# Shaping a nanobody against cytidine deaminase

The starting design is a 119-residue nanobody with no confidently predicted pose on its target, cytidine deaminase from Oceanispirochaeta sp. M1. All structures and binding effects here are computed estimates, not measurements.

Target: MNMEELMEKARAAAEFSYSPYSKFRVGAALLCKNGEVITGTNIENRSFGLTVCAERNALGTALGKGITEFEALAVSCPDADYAVSPCGACRQVISEFTTDDFPISFQGDKGEVVNRTMSELFPDNALNELKD

Starting nanobody: QVQLVESGGGLVQPGGSLRLSCAASGSISGIAIMGWYRQAPGEQRESVASMGRRGSPDYADSVKGRFTISRDNAKNTVALQMNSLKPEDTAVYYCHAILIEDGILLDYWGQGTQVTVSS

Structure prediction before any mutation:
Amino acid sequence: MNMEELMEKARAAAEFSYSPYSKFRVGAALLCKNGEVITGTNIENRSFGLTVCAERNALGTALGKGITEFEALAVSCPDADYAVSPCGACRQVISEFTTDDFPISFQGDKGEVVNRTMSELFPDNALNELKD
Amino acid sequence: QVQLVESGGGLVQPGGSLRLSCAASGSISGIAIMGWYRQAPGEQRESVASMGRRGSPDYADSVKGRFTISRDNAKNTVALQMNSLKPEDTAVYYCHAILIEDGILLDYWGQGTQVTVSS
């Protein structure tokens, strides 16, 4: 499965977003090493600081199913006409379960697929020293 | 489990029209996207058109302006109106549905229907 296909699956996940306040749908598709694609959506809250990102919901669902090894992540924001990348909290959380070369894709400024590695999104991760 | 049943394929002359239809049955809650792919002999399967539950349709560049996708969520059907058909549109057309069940994304495919555009 290529990253364009995974992005289309993230877009499908966004169809079930809970975003009644901003109307900003986010979907995530987490490709697992067992071949399954686990999805997540944003869960928006009236207090926006309590909103839970699609990426973290996908991870939580995978872990709840006993899946701990992942191949790739895609994040789609079909309502945005600008680039949307994972937030800093999601970068930190995802880094717990990924290698530096783990591929992550998201939407660019013209809706194109932007491909990055975990290390490109989260350079100089000081907490990596604590993983041992 | 979901079954997809296609209809509407056939033989048509260049410039003609066809309408494909696809109905989903079975455990159909959670259908996120319905659409159409096609595969010509010796080619890879390619996306033609897709439509989310409330979203705008998405079309391949090669069919934009000639094909129109429509979706009836109450009947769980999708249709593809194909106008101004060209020989390069000749392919097997597959209905495609993306569902999310228990957090897992699943793809379902129809058996395909032949569309032939030939003089």
């Amino acid at each position: 499965m290529n990253m364009e296909e995974l992005m289309e699956k993230a877009r499908a996940a966004a169809e079930f977003s809970y975003s009644p306040y901003s109307k900003f749908r986010v979907g995530a598709a987490l490709l697992c090493k067992n071949g399954e694609v686990i999805t997540g959506t944003n869960i928006e809250n009236r207090s926006f600081g309590l909103t839970v990102c699609a990426e973290r919901n996908a991870l939580g669902t995978a872990l709840g199913k006993g899946i701990t090894e992942f191949e790739a992540l895609a994040v789609s924001c079909p309502d945005a006409d600008y680039a949307v990348s994972p937030c800093g909290a999601c970068r930190q959380v995802i880094s717990e379960f990924t290698t530096d070369d783990f591929p992550i894709s998201f939407q660019g400024d013209k809706g194109e697929v932007v491909n990055r590695t975990m290390s490109e999104l989260f350079p100089d991760n000081a907490l990596n020293e604590l993983k041992d | 489990q979901v079954q997809l049943v296609e209809s509407g394929g056939g033989l048509v002359q260049p410039g003609g029209s066809l309408r494909l239809s696809c109905a989903a049955s079975g455990s159909i809650s959670g259908i996120a996207i319905m659409g159409w792919y096609r595969q010509a002999p010796g080619e890879q399967r390619e996306s033609v058109a897709s439509m989310g539950r409330r979203g705008s349709p998405d079309y391949a560049d090669s069919v934009k302006g000639r094909f129109t996708i429509s979706r009836d969520n109450a009947k769980n059907t999708v249709a593809l109106q194909m106008n101004s058909l060209k020989p390069e549109d000749t392919a097997v057309y597959y209905c495609h549905a993306i569902l999310i069940e228990d957090g897992i994304l699943l793809d379902y495919w129809g058996q395909g229907t032949q569309v032939t555009v030939s003089s």

Numbering runs sequentially along each chain, without an antibody numbering scheme. All substitutions are in the nanobody.

## Trial 1

Q: Would adopting I31L/D107T improve predicted binding?

A: No, a setback. CDR1 exchanges one hydrophobic side chain for another, and CDR3 loses a negative charge. Neither design docks convincingly, so contacts cannot explain the decline.

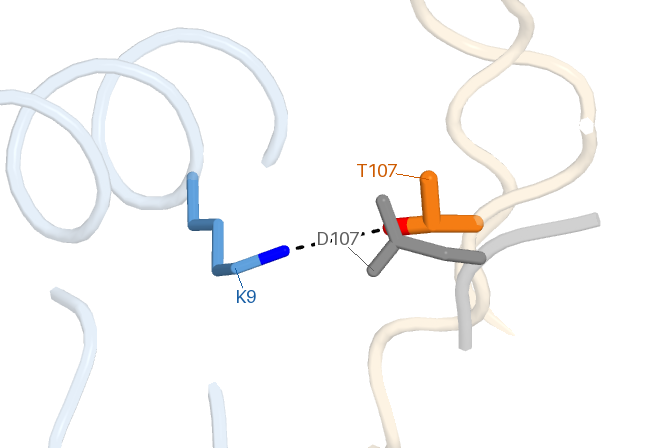
D107T near target K9, with the old side chain gray, the new one orange and target residues blue. In every panel, a dashed line is a polar contact in that particular model; the text counts only contacts that most of the models share.

## Trial 2

Q: Would I98T/D102A make modelled binding worse or better?

A: Worse. CDR3 gives up hydrophobic bulk and a charge, but the pose remains too uncertain to suggest why. The starting design stays the running best.

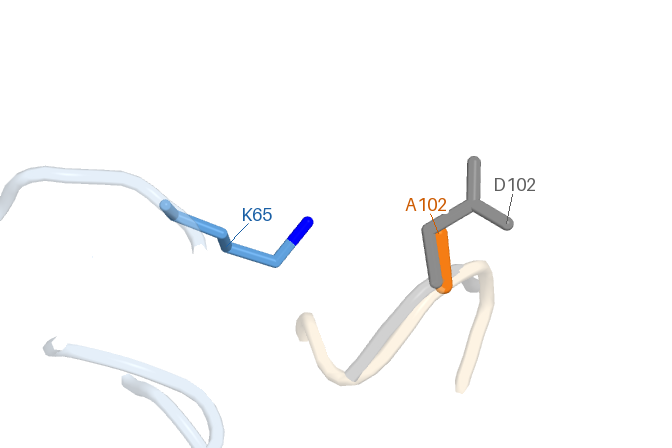
D102A near target K65.

## Trial 3

Q: Is R54K/G103H a predicted improvement over the running best?

A: Yes, a large one, and both substitutions carry forward. A confident pose appears. In CDR3, H103 forms a backbone-to-backbone hydrogen bond with target strand residue T39 and rests against target T61. In CDR2, K54 only grazes target E15. Histidine may help seat the loop, though neither substitution is tested alone.

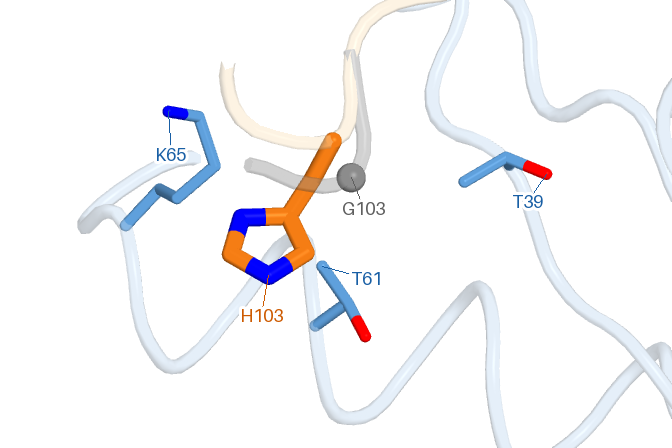
G103H with target T39, T61 and K65.

## Trial 4

Q: Is predicted binding impaired by S50T/L105I?

A: Yes, severely, and the pose becomes uncertain. Previously, S50 in CDR2 hydrogen-bonded to target R11, while L105 in CDR3 lay against target K9, A13, A29, V37 and T39 and paired backbones with V37. Both replacements branch next to the backbone, which may crowd these sites.

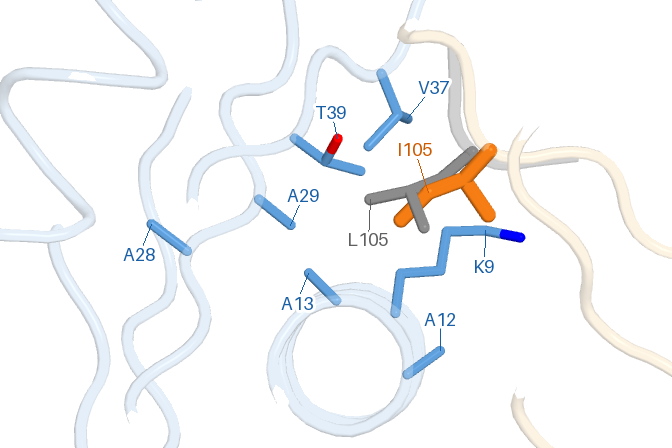
L105I with target residues including K9, A13 and V37.

## Trial 5

Q: Would switching to D58Y/L105A improve computed binding?

A: Yes, and this becomes the running best. In CDR2, Y58 leans on target R11, where aspartate made no lasting contact. A105 touches fewer residues than leucine but keeps target K9 and the backbone bond to target V37. Its smaller size may let CDR3 settle closer, since binder I100 now reaches target A12 and A13. Binder S50 loses its hydrogen bond.

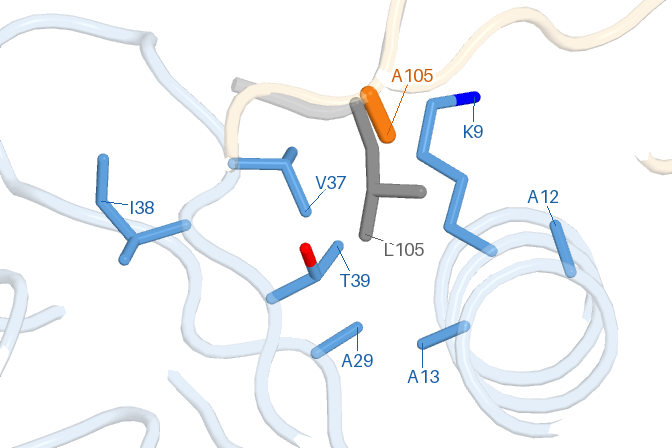
L105A with target residues including K9 and V37.

## Trial 6

Q: Would R53G/I98R weaken or strengthen predicted binding?

A: Weaken it greatly, leaving no reliable pose. R53 in CDR2 had a backbone hydrogen bond to target E15, and I98 in CDR3 covered target helix residues E8, K9 and A12. Arginine plausibly fits poorly beside that lysine and alanine, while glycine may loosen CDR2.

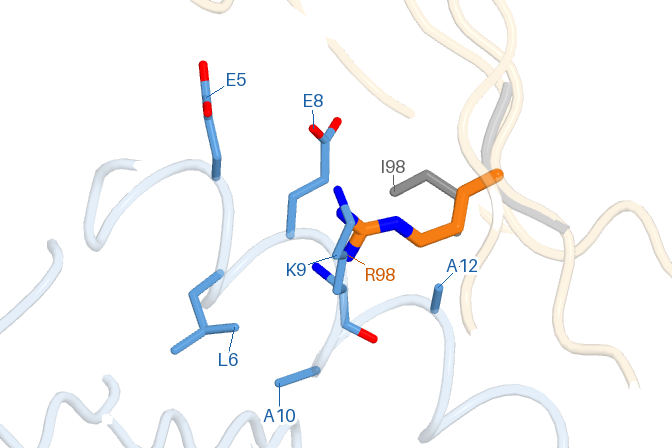
I98R laid onto the earlier pose, near target E8, K9 and A12.

## Trial 7

Q: Does Y58I/D107E beat the running best for modelled binding?

A: No, it's on par, and is not kept. Isoleucine contacts target R11 as tyrosine did, and glutamate preserves aspartate's salt bridge to target K9. Both positions seem to tolerate replacements that do the same job.

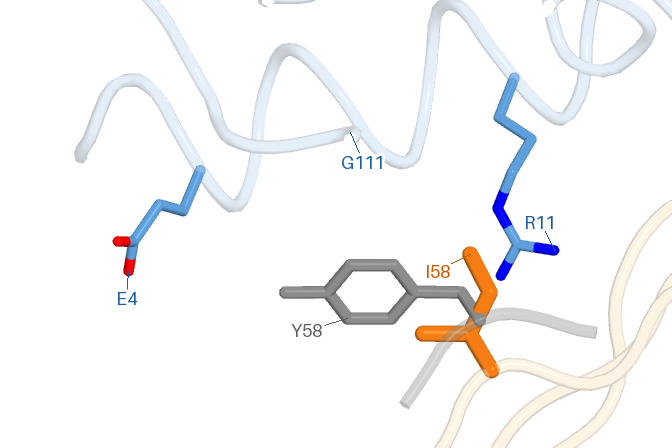
Y58I with target E4, R11 and G111.

## Trial 8

Q: Is computed binding impaired by A32G/S56N?

A: Not at all; it's enhanced, and both are kept. In CDR1, glycine only brushes target A12, E15 and F16, which alanine pressed against. In CDR2, N56 retains serine's hydrogen bond to target R25, and also touches target P78 and bonds to its backbone. The longer amide and extra room at the helix may both help, although binder Y58 leaves target R11.

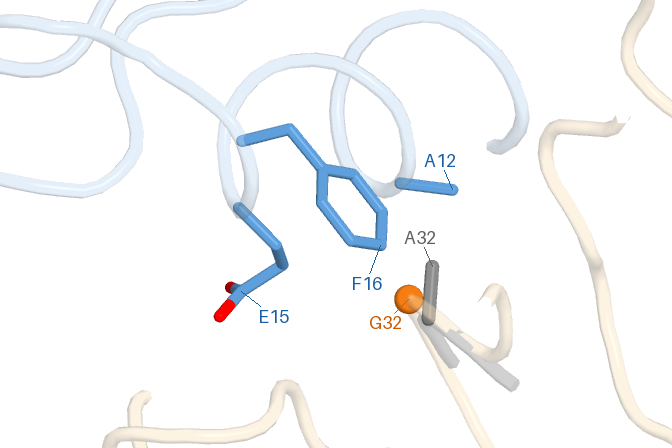
A32G with target A12, E15 and F16.

## Trial 9

Q: Would adopting G30I/R53K improve predicted binding?

A: No, it's a lateral change, and the running best stays. In CDR1, I30 skims target F16, as glycine did. K53 keeps the backbone bond to target E15 but loses arginine's packing against target E15 and F16, with little apparent net cost.

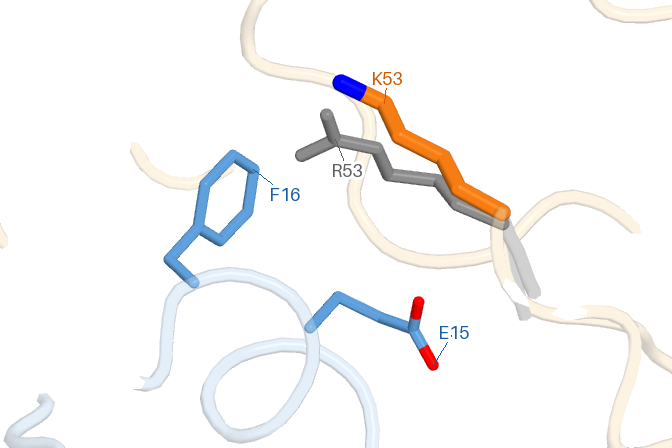
R53K with target E15 and F16.

## Trial 10

Q: Would G32Y/I104F make modelled binding worse or better?

A: Much worse. Y32 presses on target F16, and F104 in CDR3 extends isoleucine's contact with target I38 to E36 and K65. However, binder R53 loses its hold on target E15 and F16. A ring at position 32 may push CDR2 off the helix.

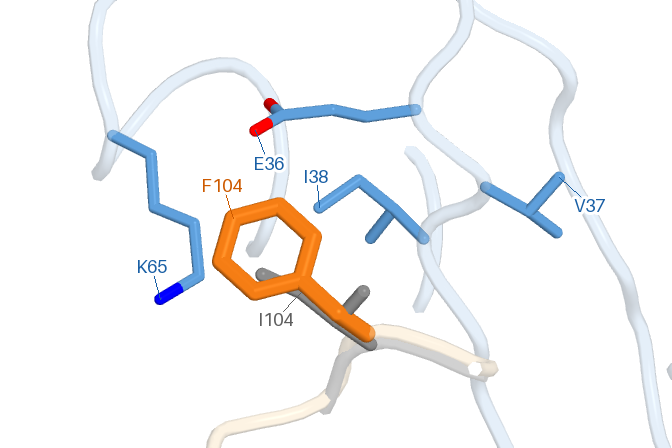
I104F with target E36, V37, I38 and K65.

## Trial 11

Q: Is I33L/P57A a predicted improvement over the running best?

A: Yes, and it takes over. In CDR1, L33 lies against target E8 and A12, whereas isoleucine lay against target R11 and A12. Position 57 in CDR2 makes no lasting contact either way. Framework residue S47 gains a hydrogen bond to target E8, and binder Y58 returns to target R11. Leucine's shape or release from proline's rigidity could explain this fit.

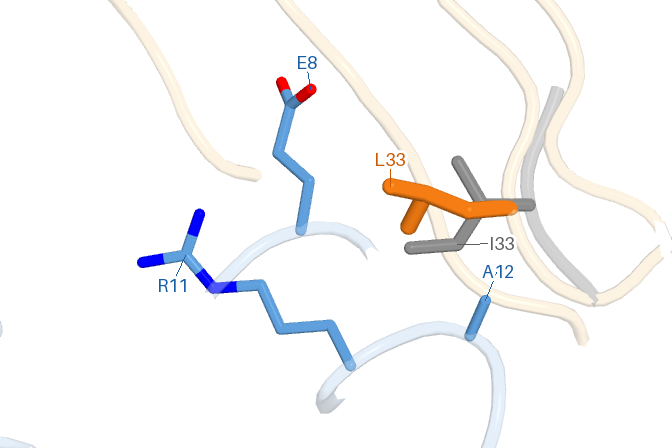
I33L with target E8, R11 and A12.

## Trial 12

Q: Is predicted binding impaired by G52W/D107N?

A: Yes, badly. In CDR2, glycine only grazed target E15, while tryptophan contacts target R11 and bonds to its backbone. Neutral N107 forfeits the salt bridge to target K9, and binder S47, N56 and I100 each lose a contact. Added bulk and lost charge may both contribute.

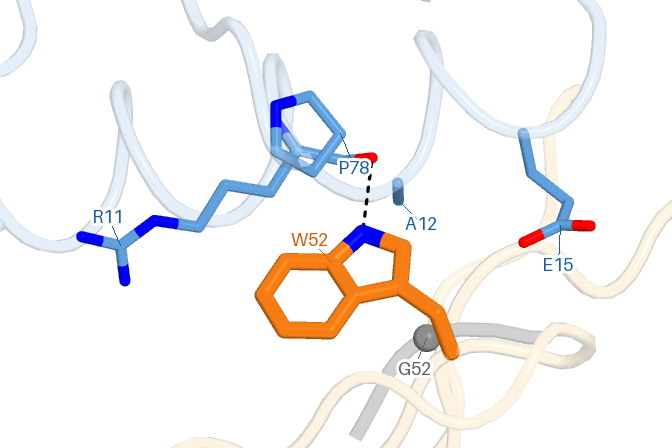
G52W with target R11, A12, E15 and P78.

## Trial 13

Q: Would switching to G32F/D107Y improve computed binding?

A: No, a major setback, with no trustworthy pose. Phenylalanine puts a ring where glycine just cleared the target helix, and tyrosine cannot form a salt bridge with target K9. Both echo earlier unfavorable changes, so either could be responsible.

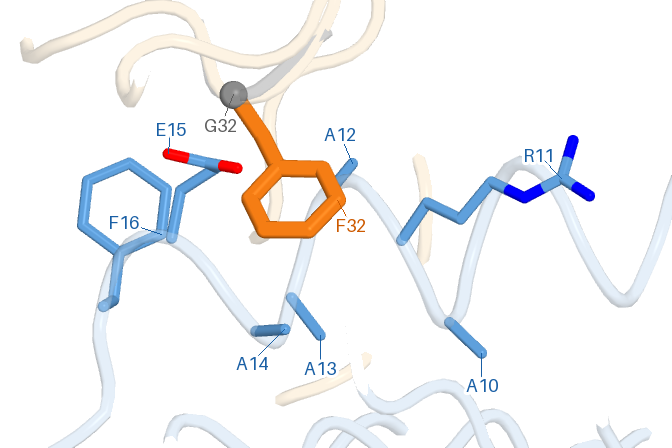
G32F laid onto the earlier pose, near target A12, E15 and F16.

## Trial 14

Q: Would L33D/D102T weaken or strengthen predicted binding?

A: Weaken it sharply. D33 still touches target A12 but loses leucine's contact with target E8 and brings a negative charge near target E15, probably causing repulsion. In CDR3, T102 loses aspartate's salt bridge and backbone hydrogen bond to target K65.

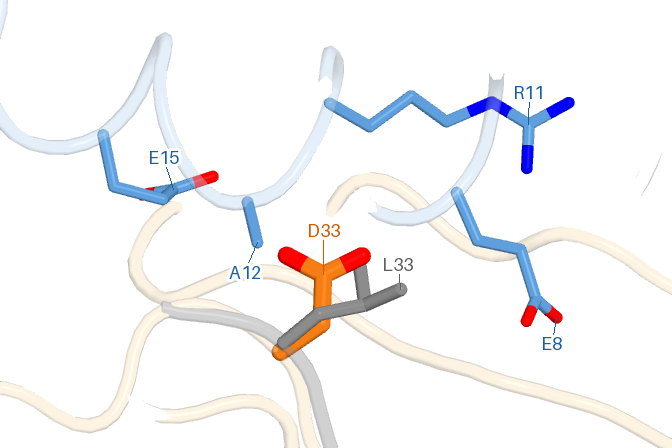
L33D with target E8, R11, A12 and E15.

## Trial 15

Q: Does K54G/I104Y beat the running best for modelled binding?

A: No, it's level, and is set aside. Glycine removes lysine's packing and like-charge proximity with target R25, and takes over the backbone bond to target E15 from binder R53. Y104 settles against target E36, I38 and K65, a patch isoleucine scarcely engaged. Tolerating this ring points toward G32Y as the problem in trial 10.

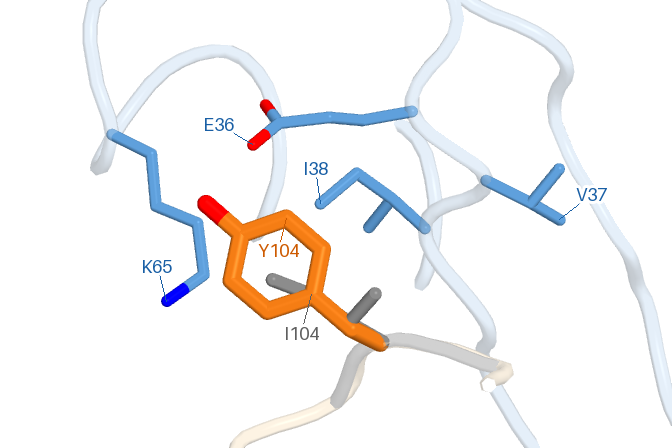
I104Y with target E36, V37, I38 and K65.

## Trial 16

Q: Is computed binding impaired by I31L/D102G?

A: No, it's preserved, and the running best is unchanged. Position 31 brushes target F16 either way, while G102 abandons both bonds to target K65. Those bonds therefore look dispensable, making L33D the likelier cause of the decline in trial 14.

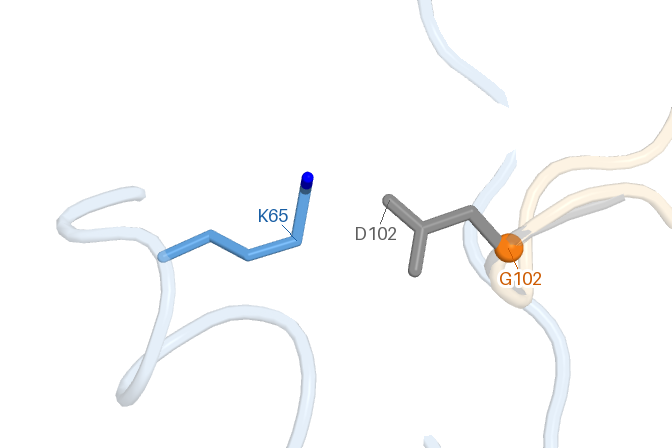
D102G near target K65.

## Trial 17

Q: Would adopting K54W/H103I improve predicted binding?

A: No, a large setback. Tryptophan lies against target R25 without lysine's like charge, and I103 keeps histidine's contacts with target T39 and T61. Binder D102 loses its salt bridge to target K65, but that seemed expendable, so the contacts leave this result unexplained.

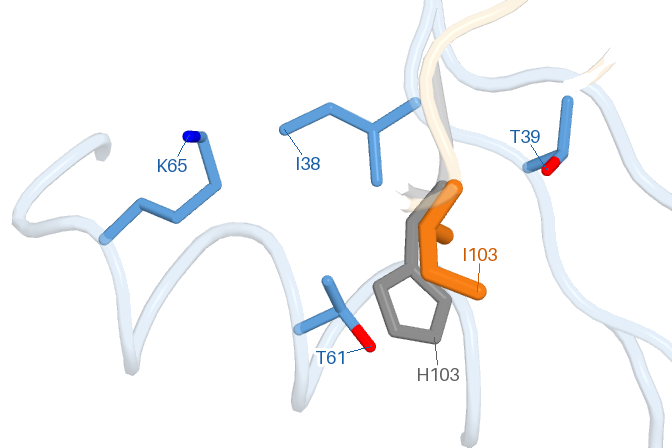
H103I with target I38, T39, T61 and K65.

## What the predictions favor

The best design overall comes from trial 11 and carries A32G/I33L/R54K/S56N/P57A/D58Y/G103H/L105A. It has a confident modelled interface and far better predicted binding than the start.

Final nanobody: QVQLVESGGGLVQPGGSLRLSCAASGSISGIGLMGWYRQAPGEQRESVASMGRKGNAYYADSVKGRFTISRDNAKNTVALQMNSLKPEDTAVYYCHAILIEDHIALDYWGQGTQVTVSS

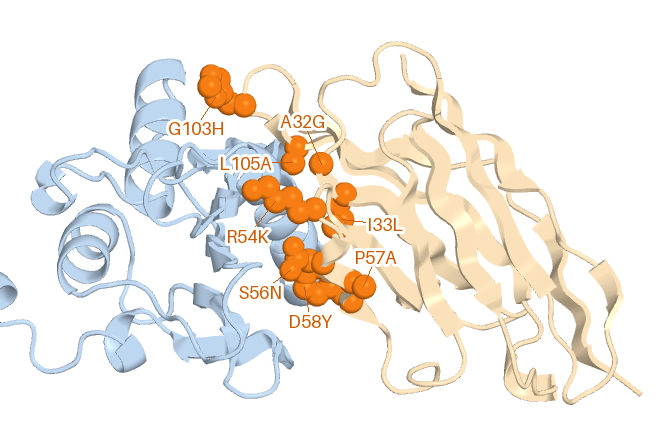
The final complex, with the target pale blue, the binder pale orange and changed side chains as orange spheres.

Although paired substitutions leave individual credit uncertain, the predictions favor hydrophobic side chains at binder positions 33, 98 and 100, covering the target helix from E8 to F16. Framework Y37 and S47 supply hydrogen bonds to target E8, and an acid at 107 complements target K9.

CDR3 pairs its backbone with target T39 and V37, favoring histidine at 103 and a small residue at 105. In CDR2, the favored features are arginine or lysine at 53 beside target E15, asparagine at 56 reaching target R25 and P78, and tyrosine or isoleucine at 58 against target R11.

Binder positions 30, 31, 102 and 104 appear more forgiving. The predictions argue for keeping 32 and 52 small, and against charge at 33 or 98, losing the acid at 107, and the pairs S50T/L105I and K54W/H103I.